Researcher: The target is the UPF0146 protein Msm_0894 from Methanobrevibacter: MWDDFAEFILTQATENPTRIVEIAVGKFDGVYQYLKRNENIEIIKTDILPNDDEVIKDDITNPNLELYENADIIYSIRPPSELQPHIERLSRKVDGTFIIKPLCNEDLNISSHKVKLKNYKKASFYIL

The starting binder is a nanobody: EVQLVESGGGLVQAGGSLRLSCVASGITVSKAILAWYRQPPGNERDWVATILRDNIIYADSVKGRFTVSRDNAKNTLYLQMNSLEPEDTATYYCWDNRNSIWGQGTLVTVSS

Predicted structure:
């Protein structure tokens, strides 16, 4: 599942370099580490309450747009339900591809009809 | 072996300026994702700025006052700090994203 999700993101990494941001970083960093090992990928992580020094502090409800404006791919793994509308709002302000992988039994808290469910091998996620 | 060595810290009066240097070895500064962080006395380490090749992103608290640059020939990253305030007092660290390597830090003290 997680390898498939990371692999999907790599299939979308068509720029050289491809710039990626992970939003709402939890304790799991397997996808981040997988992507980071690829030389053509520049990836950073943001969160309002960083859990380690590598995470840039940013409040997605009032974001520093410069962190996201030149990103090709923005993704979030299991973002809290209350943050999901704000991620969707950010997706309307910047040009990058937004990908949300929710909890297995969680419906997205997003009212937009442009959200598309995607399946890639064993991974299921939404593209905004 | 990747190493980052910060220098240029010191005591400066409020309103003053200071330039910090981060000399890198084992990586190429022009190709790296590098960042400046700072740790105020008794506090957690705070993000200051990140350089992503041609893009430089600043924390709101330093935007307009701090400038990141690099000298590729010297493999060195710089932090130019202007209009310094006592709240800028901290140990400043250079960080390499790909290898997750920190420098040893350089202390900046801003006196009122």
């Amino acid at each position: 599942m997680w390898d498939d999700f990371a692999e999907f993101i790599l299939t979308q990494a068509t720029e050289n370099p491809t710039r990626i941001v992970e939003i709402a970083v939890g304790k799991f960093d397997g996808v981040y580490q997988y992507l980071k090992r690829n030389e053509n990928i520049e990836i950073i992580k943001t969160d309002i309450l960083p859990n380690d020094d590598e995470v840039i502090k940013d409040d997605i409800t009032n974001p520093n747009l410069e962190l996201y404006e030149n990103a090709d791919i923005i993704y979030s793994i299991r973002p809290p339900s209350e943050l999901q509308p704000h991620i969707e709002r950010l997706s309307r302000k910047v040009d990058g591809t937004f990908i949300i992988k929710p909890l297995c039994n969680e419906d997205l808290n997003i009212s937009s009809h442009k959200v598309k469910l995607k399946n890639y091998k064993k991974a299921s996620f939404y593209i905004l | 072996e990747v190493q980052l060595v910060e220098s240029g810290g010191g005591l400066v009066q409020a309103g003053g300026s200071l330039r910090l240097s981060c000399v890198a070895s084992g990586i190429t500064v022009s190709k790296a994702i590098l960042a400046w962080y700072r740790q105020p006395p008794g506090n957690e380490r705070d993000w200051v700025a990140t350089i992503l090749r041609d893009n430089i992103i600043y924390a709101d608290s330093v935007k307009g006052r701090f400038t990141v640059s690099r000298d590729n020939a010297k493999n060195t990253l710089y932090l130019q700090m202007n209009s310094l305030e006592p709240e800028d007092t901290a140990t400043y660290y250079c960080w390499d994203n790909r290898n997750s390597i920190w420098g040893q830090g350089t202390l900046v003290t801003v006196s009122s």

How does it sit?

Modeller: The prediction gives it no reliable placement. All structures and binding changes here are computed, with no measurement to confirm them. Numbering runs sequentially along each chain, without an antibody scheme, and every swap is in the binder.

Researcher: What about R53->Y in CDR2 with R98->N in CDR3?

Modeller: The pair is predicted to strengthen binding. The nanobody now settles into place: Y53 lies against target R19 and N70, and both new residues hydrogen-bond to target E42. Tyrosine may suit R19's neighbourhood better than another positive charge, though neither swap is isolated. This becomes the reference for comparison.

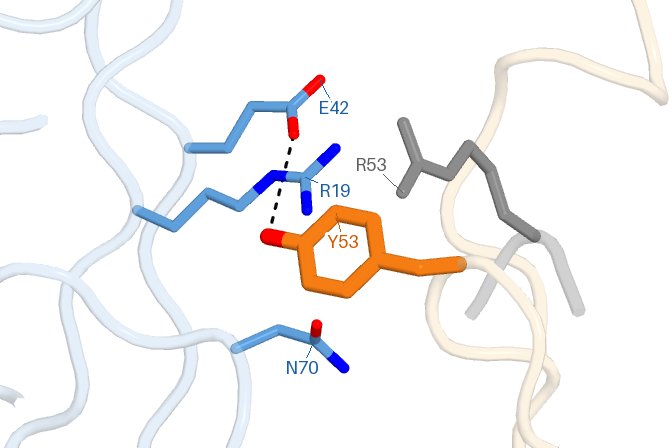
R53->Y near target R19, E42 and N70, with the old side chain gray, the new orange and the target blue. Dashes in these pictures mark polar contacts in a single prediction; the text goes by what most predictions agree on, which may be fewer bonds.

Researcher: And I33->M in CDR1 with N55->L in CDR2?

Modeller: They are expected to reduce affinity. I33 rests on target E42 and I44, while N55 hydrogen-bonds to target E69 and the backbone of E66. Leucine's side chain cannot make those bonds, and the placement becomes uncertain.

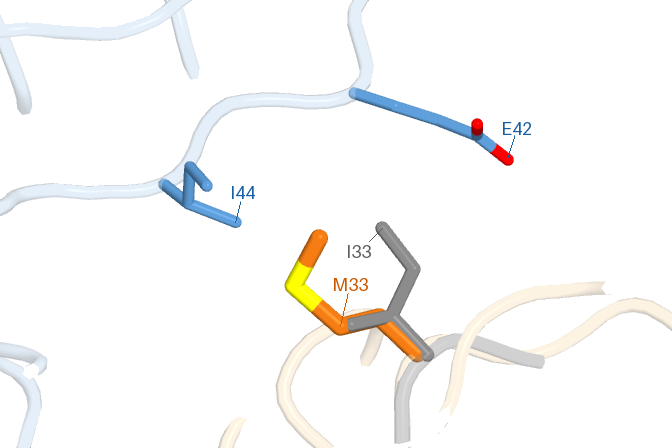
I33->M beside target E42 and I44.

Researcher: Suppose N55->H accompanies N97->W in CDR3?

Modeller: That is predicted to weaken binding greatly, and no dependable pose remains. Besides altering position 55, it replaces an asparagine that hydrogen-bonds to the backbone of target I43. Tryptophan may be too bulky there.

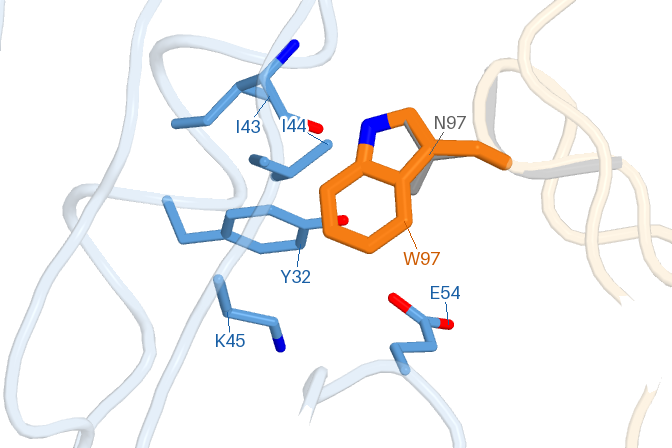
N97->W among target Y32, I43 and E54.

Researcher: Y53->D with N55->Y?

Modeller: A large loss of affinity is expected, with docking unresolved. Aspartate trades the ring against target R19 for a negative charge near target E42, and tyrosine may not reproduce N55's bonds.

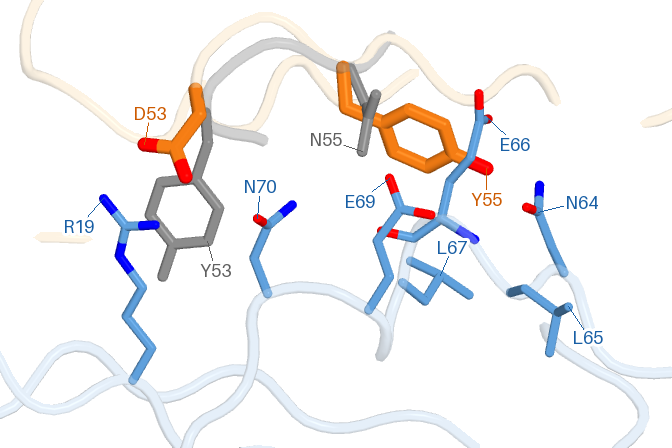
Y53->D and N55->Y near target R19, E66 and E69.

Researcher: How about Y53->W with S100->L in CDR3?

Modeller: This variant is predicted to be deleterious. W53 keeps tyrosine's contacts and reaches target V21 and A71, while binder D54 gains a salt bridge to target R19. But L100 only touches target K36, where serine hydrogen-bonds, and binder T50 leaves target I56. Those losses may outweigh the gains.

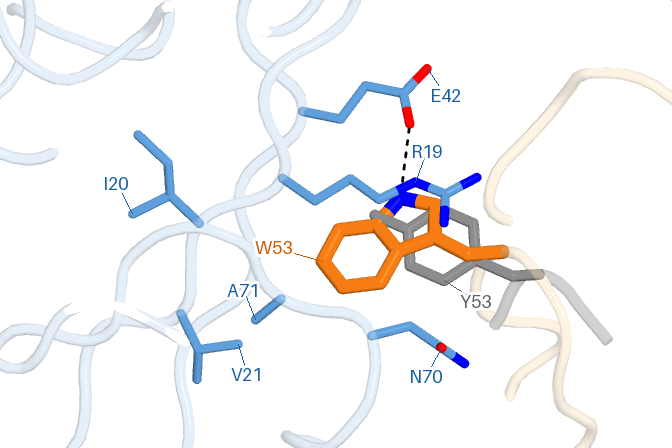
Y53->W among target R19, V21, E42 and A71.

Researcher: What does I33->M do alone?

Modeller: It is predicted to weaken binding. The nanobody docks differently, with M33 against target F8 and Y120 instead of E42 and I44. Isoleucine's branched shape probably helps hold the reference arrangement.

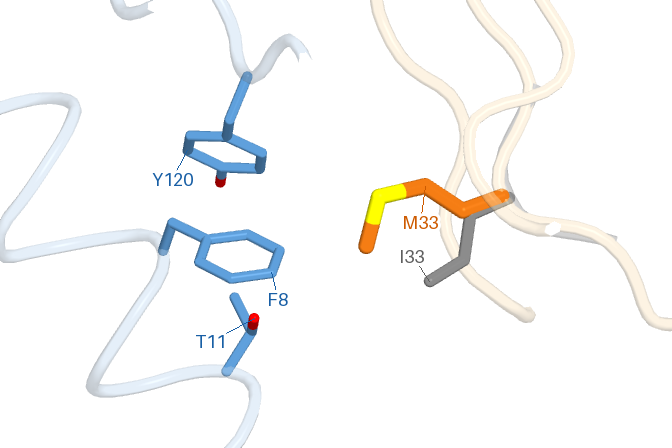
I33->M near target F8, T11 and Y120.

Researcher: N55->G with W95->Y in CDR3?

Modeller: Together they are expected to reduce affinity sharply, leaving the pose in doubt. Glycine removes N55's bonding side chain, and tyrosine shrinks the ring lying against target E54. Either could be responsible.

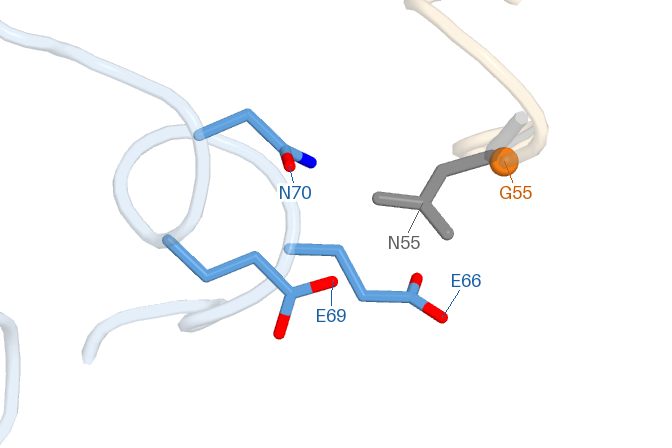
N55->G beside target E66, E69 and N70.

Researcher: And Y53->F with S100->Y?

Modeller: The pair is predicted to be strongly deleterious, and placement is unreliable. Phenylalanine lacks the hydroxyl for bonding to target E42, while tyrosine may crowd the spot where serine bonds to target K36.

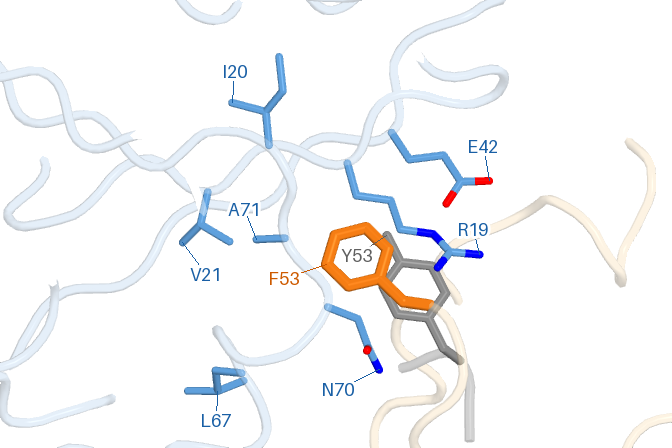
Y53->F near target R19, E42 and N70.

Researcher: Take N55->L by itself.

Modeller: It is predicted to weaken binding substantially. The bonds to target E66 and E69 give way to an unsettled pose, suggesting that this acidic loop favors asparagine's small amide over a hydrocarbon.

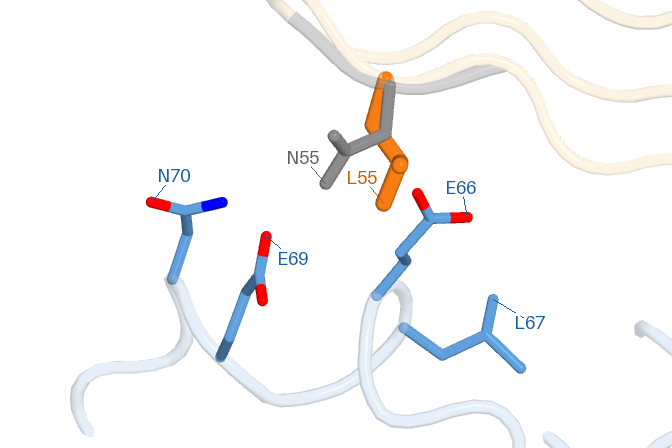
N55->L beside target E66 and E69.

Researcher: What about I33->K?

Modeller: Affinity is expected to fall steeply. Lysine could in principle pair with target E42, but no trustworthy complex emerges. Like methionine, it is long and unbranched, and probably fits target I44 less well than isoleucine.

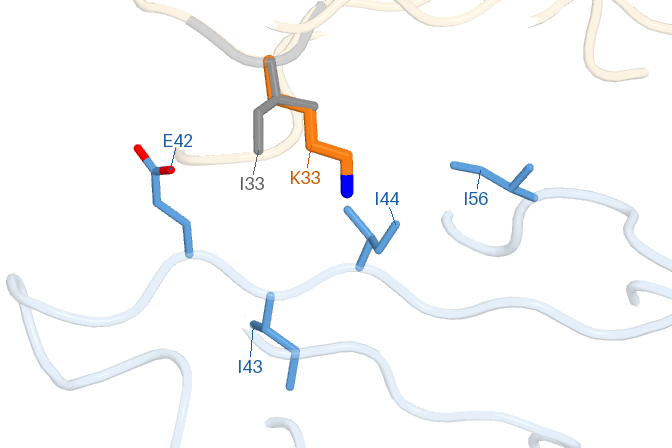
I33->K near target E42 and I44.

Researcher: Y53->N with N55->R?

Modeller: These are predicted to be highly deleterious, with no clear docking. The ring against target R19 is gone, and arginine's charge does not rescue the variant despite target E66 and E69 nearby.

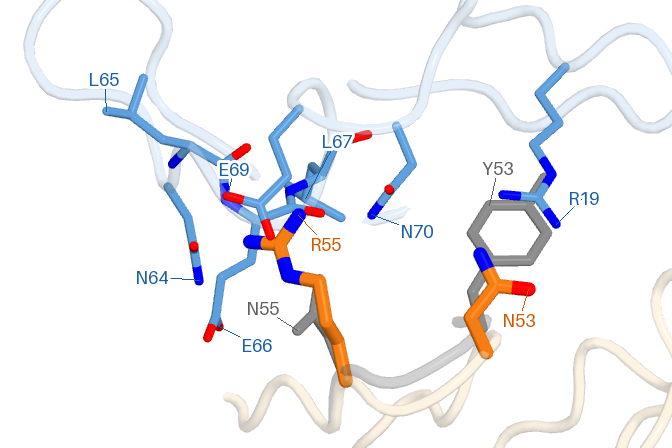
Y53->N and N55->R near target R19, E66 and E69.

Researcher: And L52->S in CDR2?

Modeller: It is expected to reduce affinity greatly. Leucine bridges target I44 and L67, whereas serine leaves the pose undefined. It is probably too small and polar to cover that hydrophobic patch.

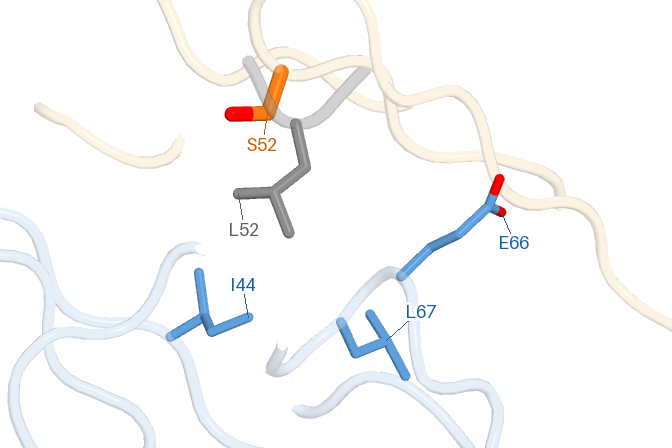
L52->S near target I44 and L67.

Researcher: How does T50->V in CDR2 fare with S100->N?

Modeller: The combination is predicted to enhance affinity. Valine replaces a hydroxyl with a methyl against hydrophobic target I56, and position 100 trades its bond to target K36 for contact with E54. Binder W95 now reaches I56 too, and binder W47 bonds to the backbone of target K57, although binder Y37 and R45 leave target D53. Better cover of I56 may help, but the swaps cannot be separated. Both enter the reference.

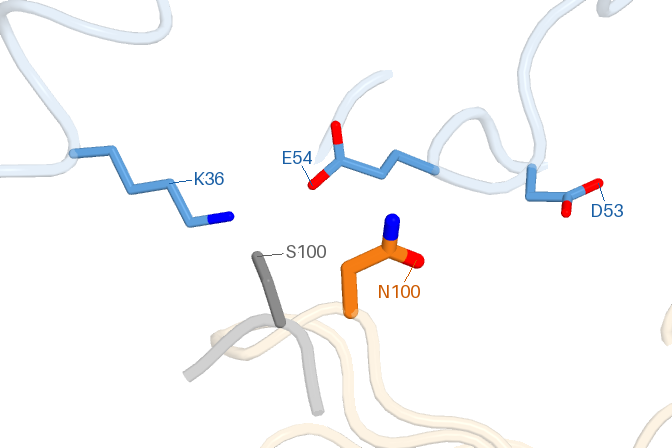
S100->N near target K36, D53 and E54.

Researcher: Y53->G with N100->I?

Modeller: They are predicted to weaken binding markedly. I100 still meets target E54, but glycine only grazes target R19 and loses E42. Binder L52 and W95 also leave target L67 and I56, respectively, suggesting a looser interface despite a new backbone bond from binder Y58 to target N64.

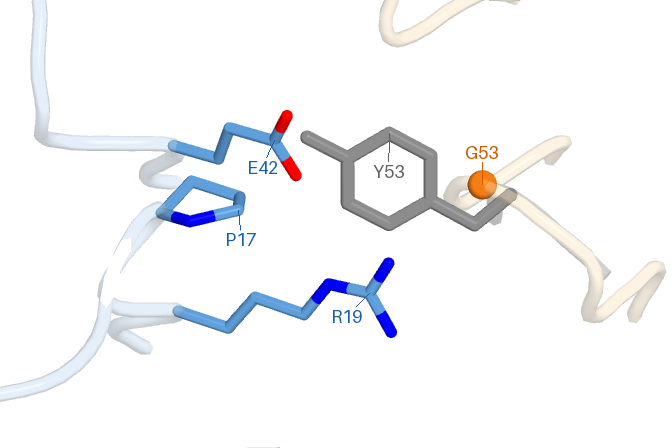
Y53->G near target P17, R19 and E42.

Researcher: What about N98->R, restoring the starting residue?

Modeller: That is predicted to be beneficial. In the current reference, N98 bonds to target K36 through its own backbone. Arginine keeps this and adds hydrogen bonds to the backbone of target K36 and I41, plausibly through its longer reach. It joins the reference, and hints that Y53 drove the first variant's gain.

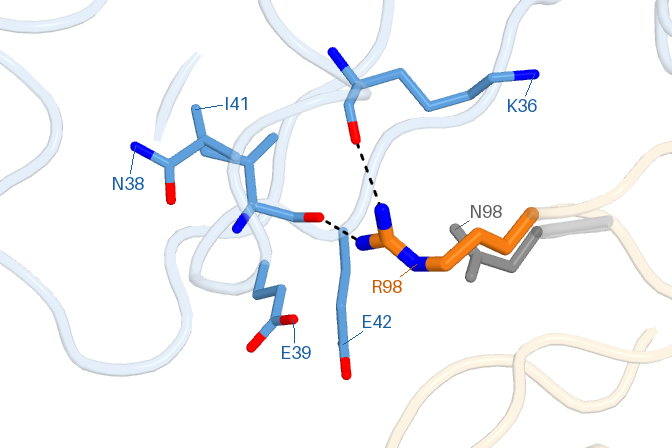
N98->R among target K36, E39 and I41.

Researcher: L52->F with I57->M, both in CDR2?

Modeller: A major drop in affinity is expected, and the placement is no longer credible. L52 covers target I44 and L67, and I57 lies against target E66 and L67. Both replacements are hydrophobic, so shape may matter too.

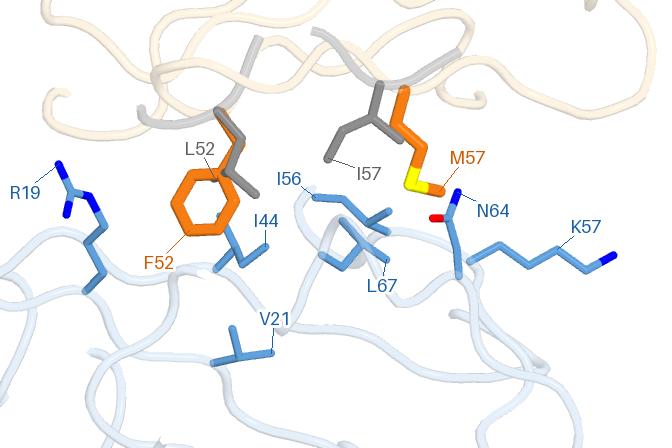
L52->F and I57->M near target I44, N64 and L67.

Researcher: And Y53->F with I57->M?

Modeller: This pair is predicted to weaken binding severely. Yet both positions keep their partners, with F53 adding target A71 and M57 adding target N64. Binder R45 gains a salt bridge to target D53, and binder N55 regains its bonds to target E66 and E69. The contacts do not explain this result.

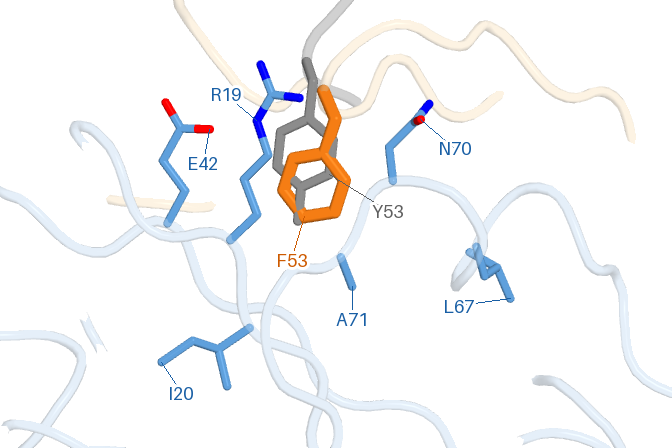
Y53->F among target R19, E42, N70 and A71.

Researcher: V50->T with Y53->R?

Modeller: These reversions are expected to be strongly deleterious, and the docking is again indeterminate. V50 only brushes target I56 in the reference, so the likelier cause is exchanging Y53's ring for a positive charge beside target R19.

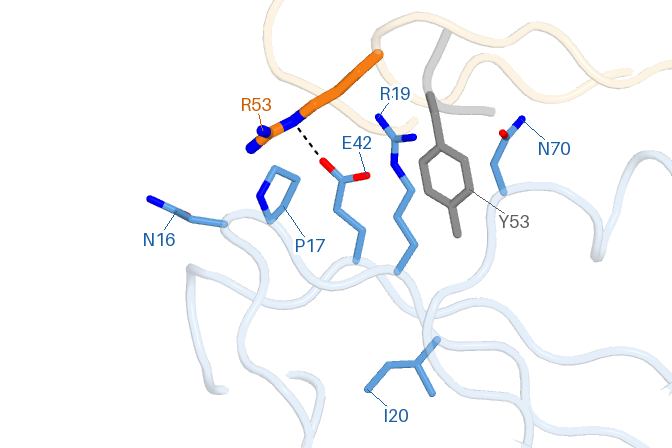
Y53->R near target R19, E42 and N70.

Researcher: Which design comes out best overall?

Modeller: The one carrying T50->V, R53->Y and S100->N, with R98 restored. It has a confidently modelled interface and is predicted to bind far more strongly than the start: EVQLVESGGGLVQAGGSLRLSCVASGITVSKAILAWYRQPPGNERDWVAVILYDNIIYADSVKGRFTVSRDNAKNTLYLQMNSLEPEDTATYYCWDNRNNIWGQGTLVTVSS

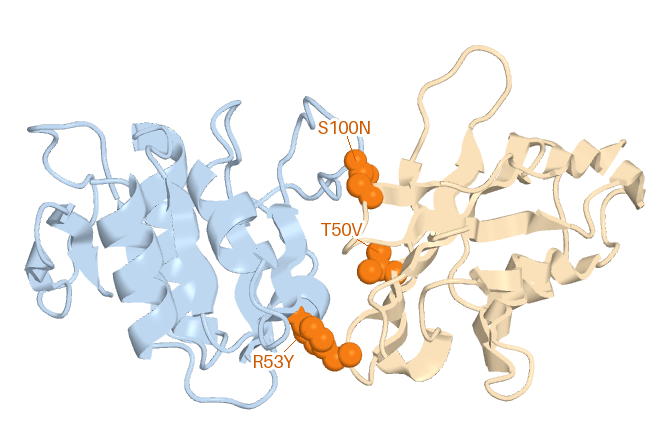
The final complex, with the target pale blue, the binder pale orange and side chains differing from the start as orange spheres.

Researcher: So what does this target want from a binder?

Modeller: The predictions favor branched hydrophobic residues at binder positions 33, 52 and 57, covering target I44 and L67, and tyrosine at 53 against target R19, E42 and N70. Tryptophans 47 and 95 cover target I56, with valine 50 nearby, while framework W102 meets target D53. In CDR3, they favor N97 and R98 for bonding to the target backbone at I43, I41 and K36, and asparagine at 100 beside target E54. Asparagine is also preferred at 55, although its bonds are not evident in the final model.

They argue against long unbranched side chains at 33, serine at 52 and leucine at 55. Every variant replacing Y53 is also predicted to lose affinity, though each carries a second swap. Extra contacts alone are no reason to expect stronger binding.